# Minibinder variants against a Streptosporangiales polyketide cyclase

The binder covered a strand near the target's N-terminus, along with neighbouring loops and the start of a helix. The target was a Streptosporangiales protein of the polyketide cyclase / dehydrase and lipid transport family, and its sequence here may represent a single domain.

Target: MSGMRFSFRSQRLPASVRTALATEPGERVLTHARSGEDGYVVATDQALFLPDGTRLPWHLVDKASWDEEGLTIVPTRGASHRVPAAEPGRLPEVVRERVMHSIVVSKYVTLEERGGGVRIVARRRPGTSELLWEFAFDPGMDPDDPGLRALAEQALEGMRRTMGV

Starting binder, 79 residues: MSLEEIKEAIRKAYFQIFPLKGGMIKVRLTIGDGDESVYFDIYMNDPSKDPESVRRKLIENIDEIAREIRRYMEAKRRQ

The two are predicted to dock like this:
């Protein structure tokens, strides 16, 4: 007996699903997975497409997690998405790489007057120079406090000056 | 895909480890781009279930694994 046993299976994205994706010119499909009986999750070089047709450009995805039943996508803003995908294939690898690639700045800054700090994150919209800036304050801070936001914006301005922009 | 392209894919592959009975594991490699994904399940003995140990075994057997993958892909194209 040789040493290893192999089992193989292929899965193709149906042409109808591929054609229905609201992709941008030049956008390329990287991978996909079945979601439930008739749906698909599709990752492109610019976005993640959910089975209901939702398009999430990579700069709007904060993180993803996987369990035996499927995928949870946490966008940078708004509600999480829960999607069945028992056989995710390359999706975890591709999603992680695309999300991490979108992050161009992530820096924690202490706000000495407030006993904590803020993480300043910039994510680049795929294929552009456009940045989305976000603040993540430490637990226990009120993110709607105008004073905290002013301190965070001052820290951001200092960062931009140091980066020579 | 050429054998060398398949070998490079194996070297870089994300793989999943599924525990089985008696120290056996199933290692799932996924190869493919764009509209097609191919799942290659490799059954091996590895009680450690350690990703480093599994990667080492994949590399040690890379020629055999790559030839099996190519054989499957070629057979599928002829259908």
């Amino acid at each position: 007996m040789s040493g290893m046993r192999f089992s193989f299976r292929s899965q193709r994205l149906p042409a109808s699903v591929r054609t229905a994706l609201a992709t941008e010119p030049g956008e390329r499909v990287l991978t996909h997975a079945r979601s439930g009986e008739d749906g698909y999750v599709v990752a492109t070089d610019q976005a993640l497409f959910l089975p209901d047709g939702t398009r999430l450009p990579w700069h709007l995805v904060d993180k993803a997690s996987w369990d035996e039943e499927g995928l949870t996508i946490v966008p940078t803003r708004g509600a999480s998405h829960r999607v069945p995908a028992a056989e995710p294939g390359r999706l975890p690898e591709v999603v992680r790489e695309r999300v991490m690639h979108s992050i161009v700045v992530s820096k924690y800054v202490t706000l000495e007057e407030r006993g904590g700090g803020v993480r300043i994150v910039a994510r680049r919209r795929p294929g552009t120079s456009e940045l989305l800036w976000e603040f993540a304050f430490d637990p226990g801070m009120d993110p709607d406090d105008p004073g905290l936001r002013a301190l965070a914006e001052q820290a951001l301005e200092g960062m931009r000056r140091t980066m020579g922009v | 895909m050429s054998l060398e392209e398949i070998k490079e894919a194996i070297r870089k592959a994300y793989f999943q480890i599924f525990p089985l009975k008696g120290g056996m594991i199933k290692v799932r490699l996924t190869i493919g781009d764009g509209d097609e994904s191919v799942y290659f399940d490799i059954y091996m003995n590895d009680p450690s279930k350690d990703p480093e140990s599994v990667r080492r075994k994949l590399i040690e057997n890379i020629d055999e694994i790559a030839r099996e993958i190519r054989r499957y892909m070629e057979a599928k194209r002829r259908q």

The binder's third strand paired with the target's strand through backbone hydrogen bonds, while its second helix lay against target Met4, Phe6 and Phe8. All structures, and every judgement of how a change affected binding, were computed rather than measured. Each step altered the best design so far, called the template, and was compared with it.

Step 1. Y14R and E36D changed binder Tyr14, a loop residue resting on target Pro92, and Glu36, a third-strand residue salt-bridged to target Arg12. The computed verdict was detrimental, and the template was kept. The variant could not be placed reliably on the target, so its contacts were unknown, and this step alone could not divide the blame between the changes.

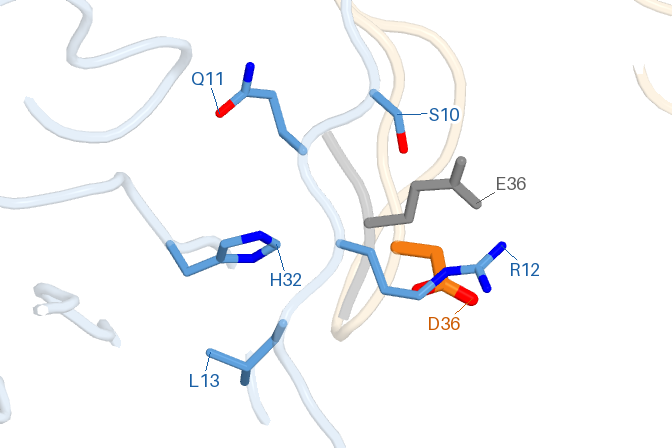
E36D near target Ser10, Gln11, Arg12 and His32, with the old side chain in gray, the new one in orange and target residues in blue. Each close-up shows one of several predicted models, with close polar atoms joined by dashes; some don't hold up in repeat predictions, and the text doesn't count them.

Step 2. E36D alone shortened the binder acid paired with target Arg12 by one methylene. In this variant, the predicted interaction with the target was weakened, and the change was dropped. Again no dependable model of the complex emerged. Since the charge was unchanged, reach or strand preference may have mattered in this template.

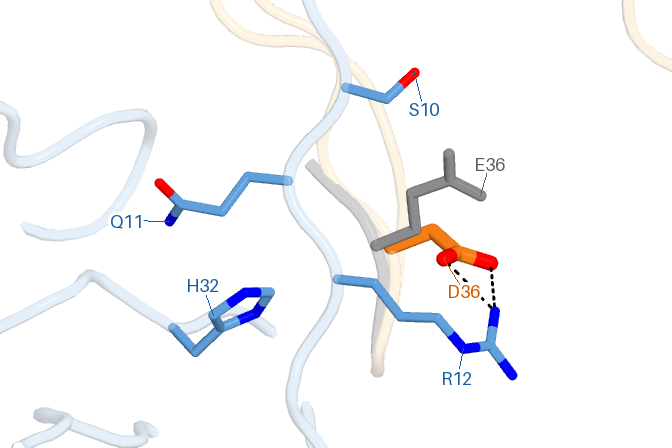
E36D beside target Ser10, Gln11, Arg12 and His32.

Step 3. D41Q replaced binder Asp41, which lay against target Ser7 and paired with its backbone. As a variant of the template, D41Q was predicted to be a stronger binder, and it was carried forward. Gln41 kept the backbone pairing and added a hydrogen bond to Ser7, while binder Tyr14 gained contact with target Pro88, and binder Arg28 with target Glu87. The longer, neutral amide probably reached the serine better, and glutamine generally suits a strand better than aspartate does.

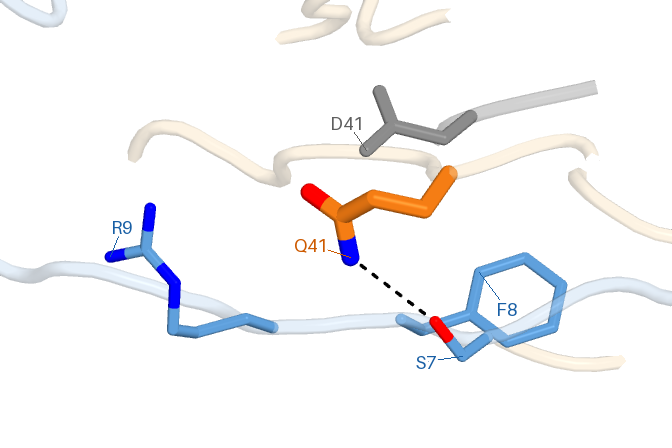
D41Q alongside target Ser7, Phe8 and Arg9.

Step 4. E36A put a methyl group in place of the binder side chain that lay along target Arg12 and paired with its charge. The prediction was strongly unfavourable, so the template stood. No trustworthy binding arrangement was found. Alanine cannot form a salt bridge, which was the likely cost.

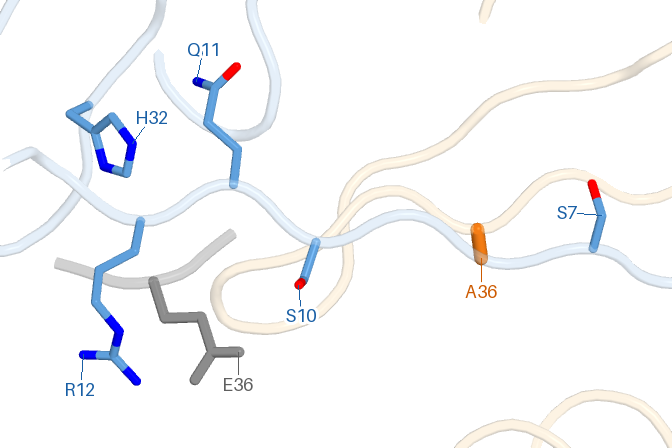
E36A laid onto the earlier design's pose, near target Ser10, Gln11, Arg12 and His32.

Step 5. R28Y changed binder Arg28, on the second strand, which formed a salt bridge with target Glu87 but also sat near the positive charge of target Arg9. The modelled interaction was greatly weakened, and the change was discarded. The variant's position on the target was uncertain. The attraction to Glu87 seemingly outweighed any repulsion from Arg9.

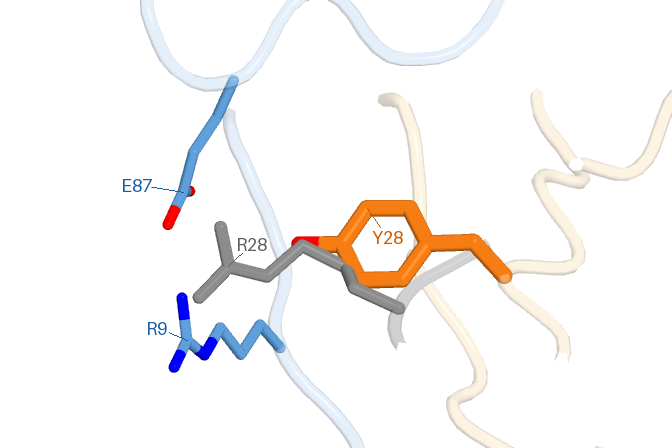
R28Y with target Arg9 and Glu87.

Step 6. E36V exchanged the binder's acidic partner for target Arg12 for a branched hydrophobic residue. This variant was expected to bind much more weakly than the template and was set aside. It gave no reliable complex to inspect. Valine favours strands, so the result suggested that strand preference could not substitute for a negative charge here.

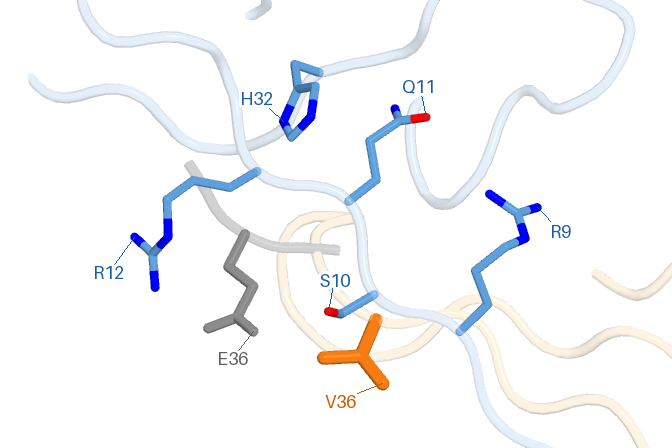
E36V superposed on the earlier design's pose, near target Arg9, Gln11, Arg12 and His32.

Step 7. M24E and F40A changed binder Met24, a second-strand residue with no consistent target contact, and Phe40, which leaned on target Phe8 from the third strand. The computed verdict was beneficial, and both changes entered the template. Glu24 formed a salt bridge with target Arg5. Ala40 still touched Phe8, now joined by binder Glu68 and Ile69, and binder Tyr72 bonded to the backbone of target Ser10. Binder Tyr39 lost its packing against target Glu87, and Gln41 its extra hydrogen bond to target Ser7. The new charge pair may have helped, as may room for the helix to approach Phe8, but neither change was tested alone.

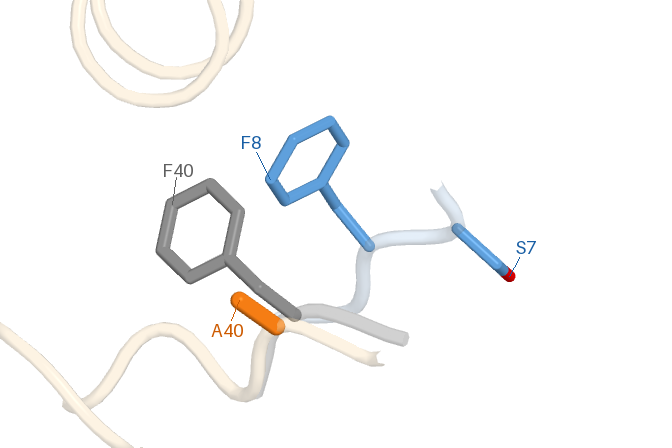
F40A next to target Ser7 and Phe8.

Step 8. R28D reversed the charge of the binder arginine that lay against target Glu87 in a salt bridge. In this variant, the predicted interaction was sharply weakened, and Arg28 stayed. No convincing placement was obtained. An aspartate would probably repel Glu87, and together with R28Y this pointed to a need for positive charge.

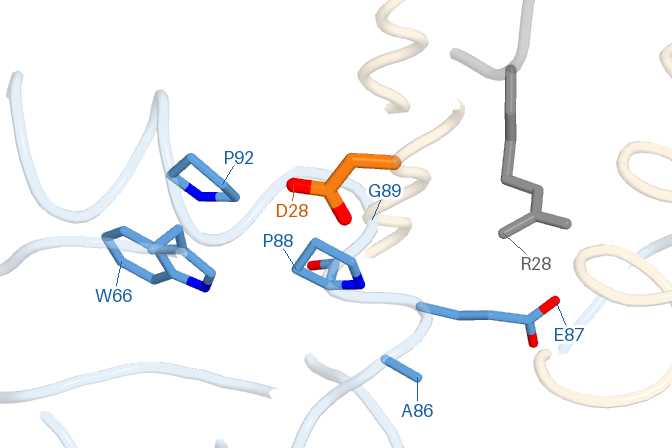
R28D laid onto the earlier design's pose, near target Ala86, Glu87, Pro88 and Gly89.

Step 9. Q16R changed binder Gln16, on the first strand, which hydrogen-bonded to the backbone of target Ala86. The variant was modelled as a weaker binder than the template and was not kept. Arg16 retained that bond, but contacts from binder Tyr14 to target Pro88 and from binder Arg28 to target Glu87 loosened. The larger, charged side chain may have unsettled its neighbours along this target loop.

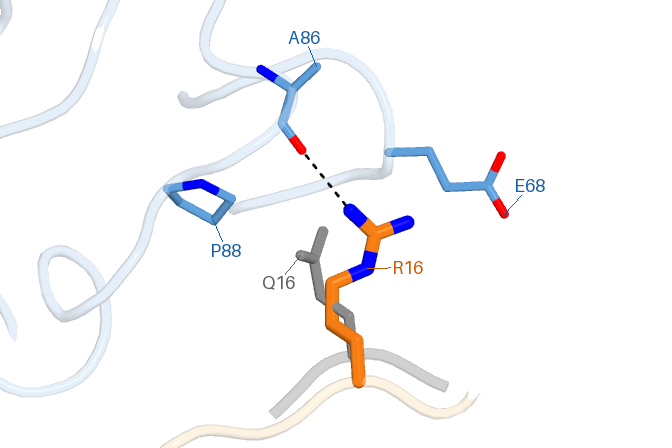
Q16R with target Glu68, Ala86 and Pro88.

Step 10. Y39W and Q41S altered the binder's third strand. Tyr39 paired with the backbone of target Arg9 and rested on Arg9, Gln11 and Gly89, while Gln41 paired with the backbone of target Ser7. The predicted effect was detrimental, leaving the template unchanged. Both new residues kept those contacts, and Trp39 also pressed against target Glu87 and Ser41 against Ser7, but binder Tyr14 left target Pro88. The bulkier ring may have displaced that loop contact, although the two changes could not be separated.

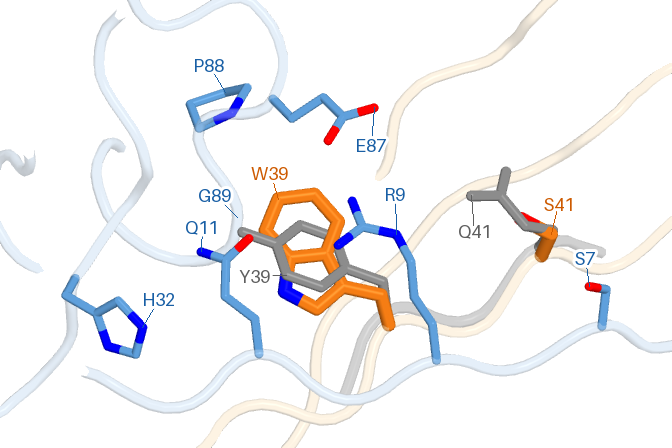
Y39W and Q41S with target Ser7, Arg9, Gln11, Glu87, Pro88 and Gly89.

Step 11. D33N neutralised binder Asp33, a second-strand residue that only grazed target Leu30 and Arg90. In this variant, the computed interaction was essentially preserved, and the template was retained. Asn33 brushed the same two residues just as lightly, suggesting that the charge contributed little at this peripheral position.

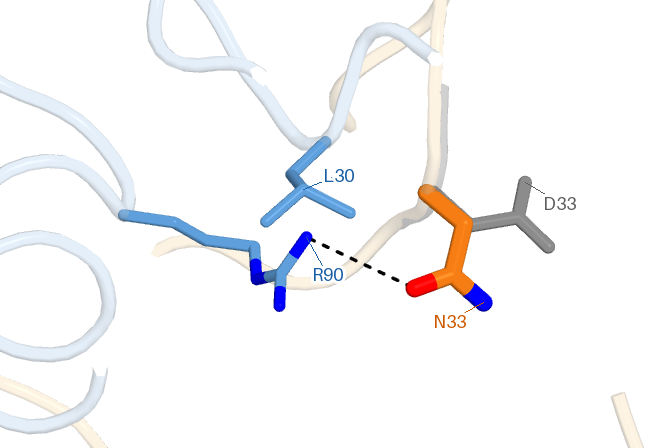
D33N near target Leu30 and Arg90.

Step 12. G32L added a side chain at binder Gly32, whose backbone hydrogen-bonded to target Arg90. As a variant of the template, G32L was predicted to be a far weaker binder and was rejected. Leu32 met target Leu30 and Thr31, but the bond to Arg90 disappeared, as did the packing of binder Arg28 on target Glu87 and binder Tyr39 on target Gln11. Glycine probably allowed a close approach that leucine blocked.

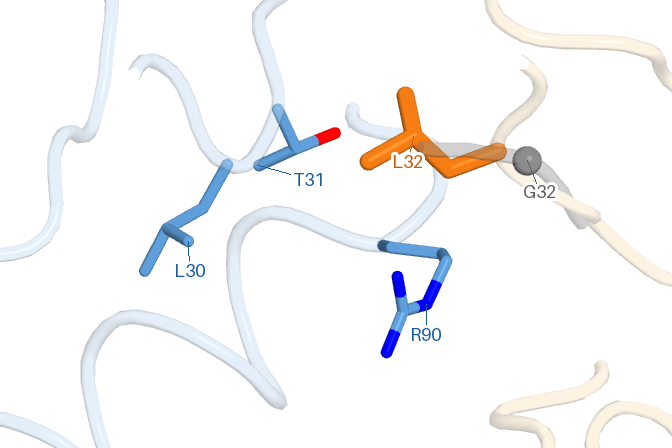
G32L with target Leu30, Thr31 and Arg90.

Step 13. A40E and Q41R placed charges at binder Ala40, which touched target Phe8, and Gln41, the backbone partner of target Ser7. The computed verdict was severely detrimental, and neither change was kept. The complex could not be modelled with confidence. Burying an acid against Phe8 was one plausible cause, and bringing an arginine to an arginine-rich target strand was another.

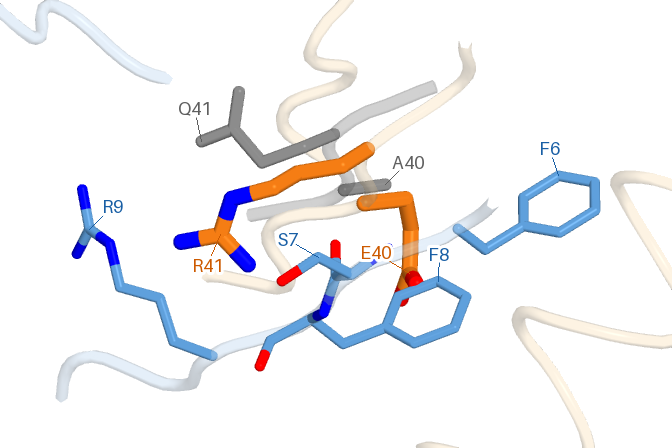
A40E and Q41R laid onto the earlier design's pose, along target Phe6, Ser7, Phe8 and Arg9.

Step 14. Y14G and Y39E replaced two binder tyrosines. Tyr14 lay on target Pro88 and Pro92 and made a backbone hydrogen bond to Glu93, while Tyr39 covered target Arg9, Gln11 and Gly89. The modelled interaction was much weakened, so the template stood. Gly14 made no lasting contact, whereas Glu39 stayed paired with Arg9 and hydrogen-bonded to Gln11, but left Gly89. Binder Val38 gained contact with target Phe8, but binder Arg28, Thr30 and Glu64 lost packing on target Glu87, Gly89 and Met4, respectively. Loss of aromatic cover over the target loop was the likely cause, with each ring's share unresolved.

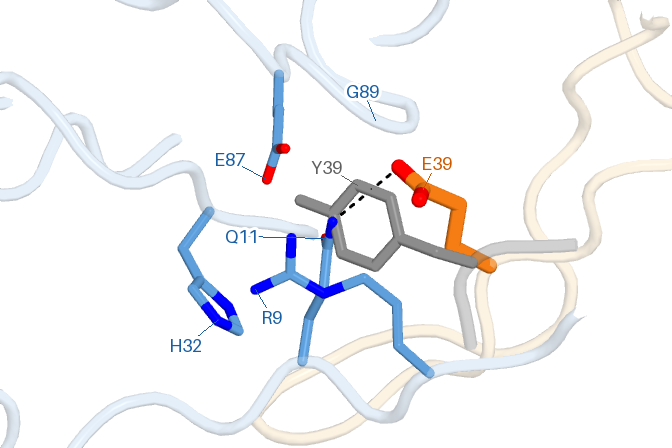
Y39E among target Arg9, Gln11, His32, Glu87 and Gly89.

Step 15. E36D was applied to the current template, in which binder Glu36 still lay against target Arg12 and formed a salt bridge with it. The variant was predicted to be a stronger binder and became the template. Asp36 kept both interactions, and neighbouring binder Asp35 now nestled against target Leu13. The shorter acid may have drawn this end of the strand closer. The opposite result in step 2 suggested that its value depended on the changes adopted since, though the contacts did not show how.

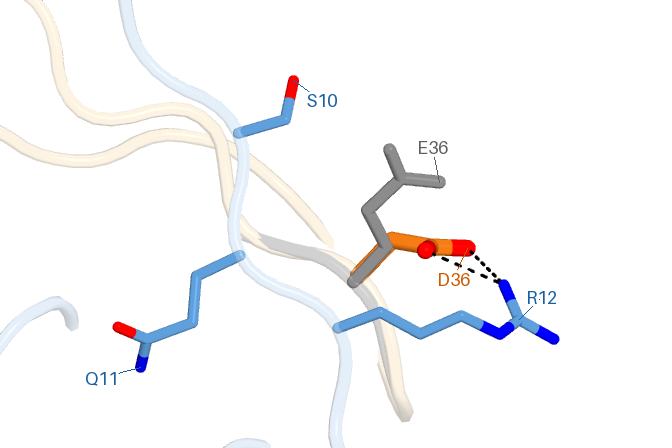
E36D beside target Ser10, Gln11 and Arg12.

Step 16. A13N enlarged binder Ala13, a loop residue in marginal contact with target Glu93. The prediction was strongly detrimental, and alanine was retained. Asn13 only skimmed target Arg90 and Glu93. Binder Tyr14 lost target Pro88, binder Asp35 lost its packing on target Leu13, and binder Gln41 traded packing on target Ser7 for a hydrogen bond. The loop may have shifted, but the local contacts did not explain so large an effect.

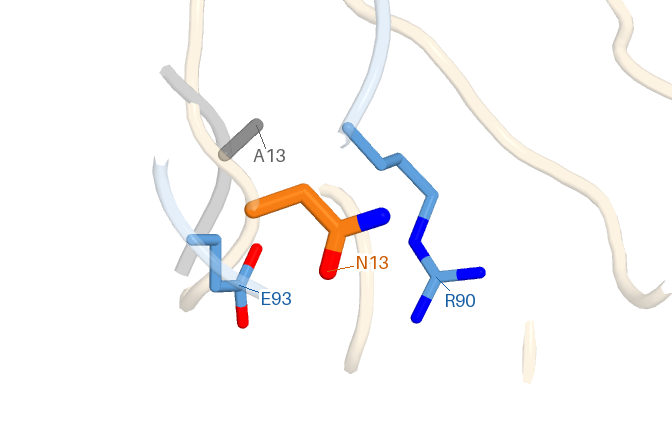
A13N near target Arg90 and Glu93.

Step 17. Y14E put an acid at binder Tyr14, which rested on target Pro88 and Pro92 and made a backbone hydrogen bond to Glu93. In this variant, the predicted interaction was greatly weakened, and the change was dropped. Glu14 formed a salt bridge with target Arg96 but sat near the like charge of Glu93. Binder Gln16 lost its bond to target Ala86, and binder Arg28 parted from target Glu87. A new charge pair apparently could not replace a ring lying on the prolines.

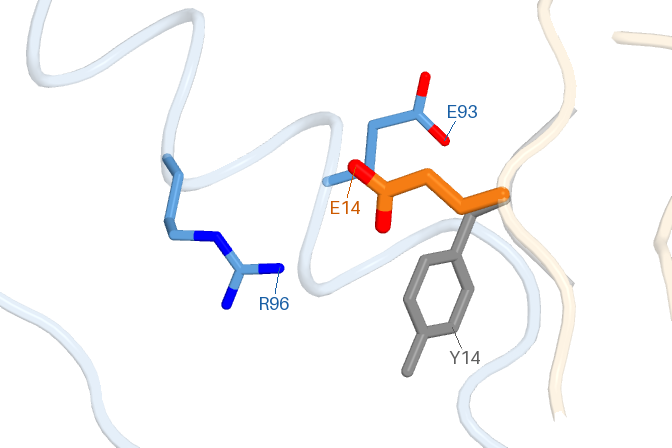
Y14E with target Glu93 and Arg96, the old binder laid onto the new pose.

The best design overall came from step 15 and carried M24E, E36D, F40A and D41Q. It was predicted to bind far better than the start, with a confidently modelled interface.

Final binder: MSLEEIKEAIRKAYFQIFPLKGGEIKVRLTIGDGDDSVYAQIYMNDPSKDPESVRRKLIENIDEIAREIRRYMEAKRRQ

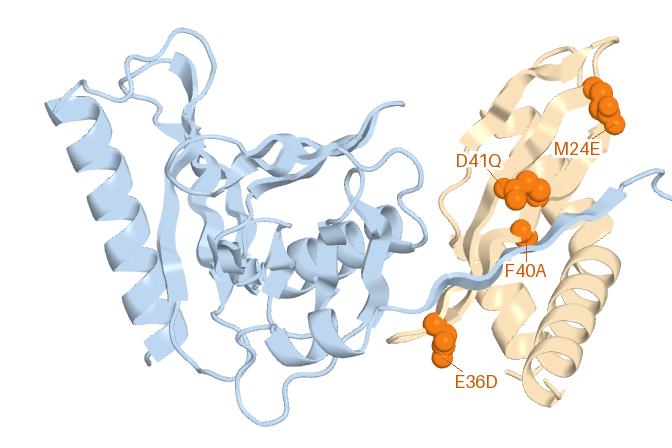
The whole final complex, with the target in pale blue, the binder in pale orange and side chains that differ from the start as orange spheres.

The predictions favoured a binder that paired its third strand with the target's, using the backbones of binder Ser37, Tyr39, Gln41 and Tyr43 against target Gln11, Arg9, Ser7 and Arg5. Glutamine was preferred to aspartate at binder position 41. Target Met4, Phe6 and Phe8 were covered by binder Ala40, Ile42 and the second helix. The small residue at position 40 and the acid at position 24, facing target Arg5, were supported only as a pair.

Around that strand, the models favoured an acid at binder position 36 for target Arg12, with aspartate preferred only in the later template, and arginine at position 28 for target Glu87. They also favoured keeping binder Tyr14 on target Pro88 and Pro92, Gln16 by target Ala86, and Tyr39 over target Gly89. Binder Gly32 and Ala13 were best left small, whereas position 33 accepted either aspartate or asparagine. The changes to avoid, by these predictions, were removing the charge at position 28 or 36, stripping aromatic cover from the target loop, adding bulk at close approaches, and charging positions 40 and 41 together.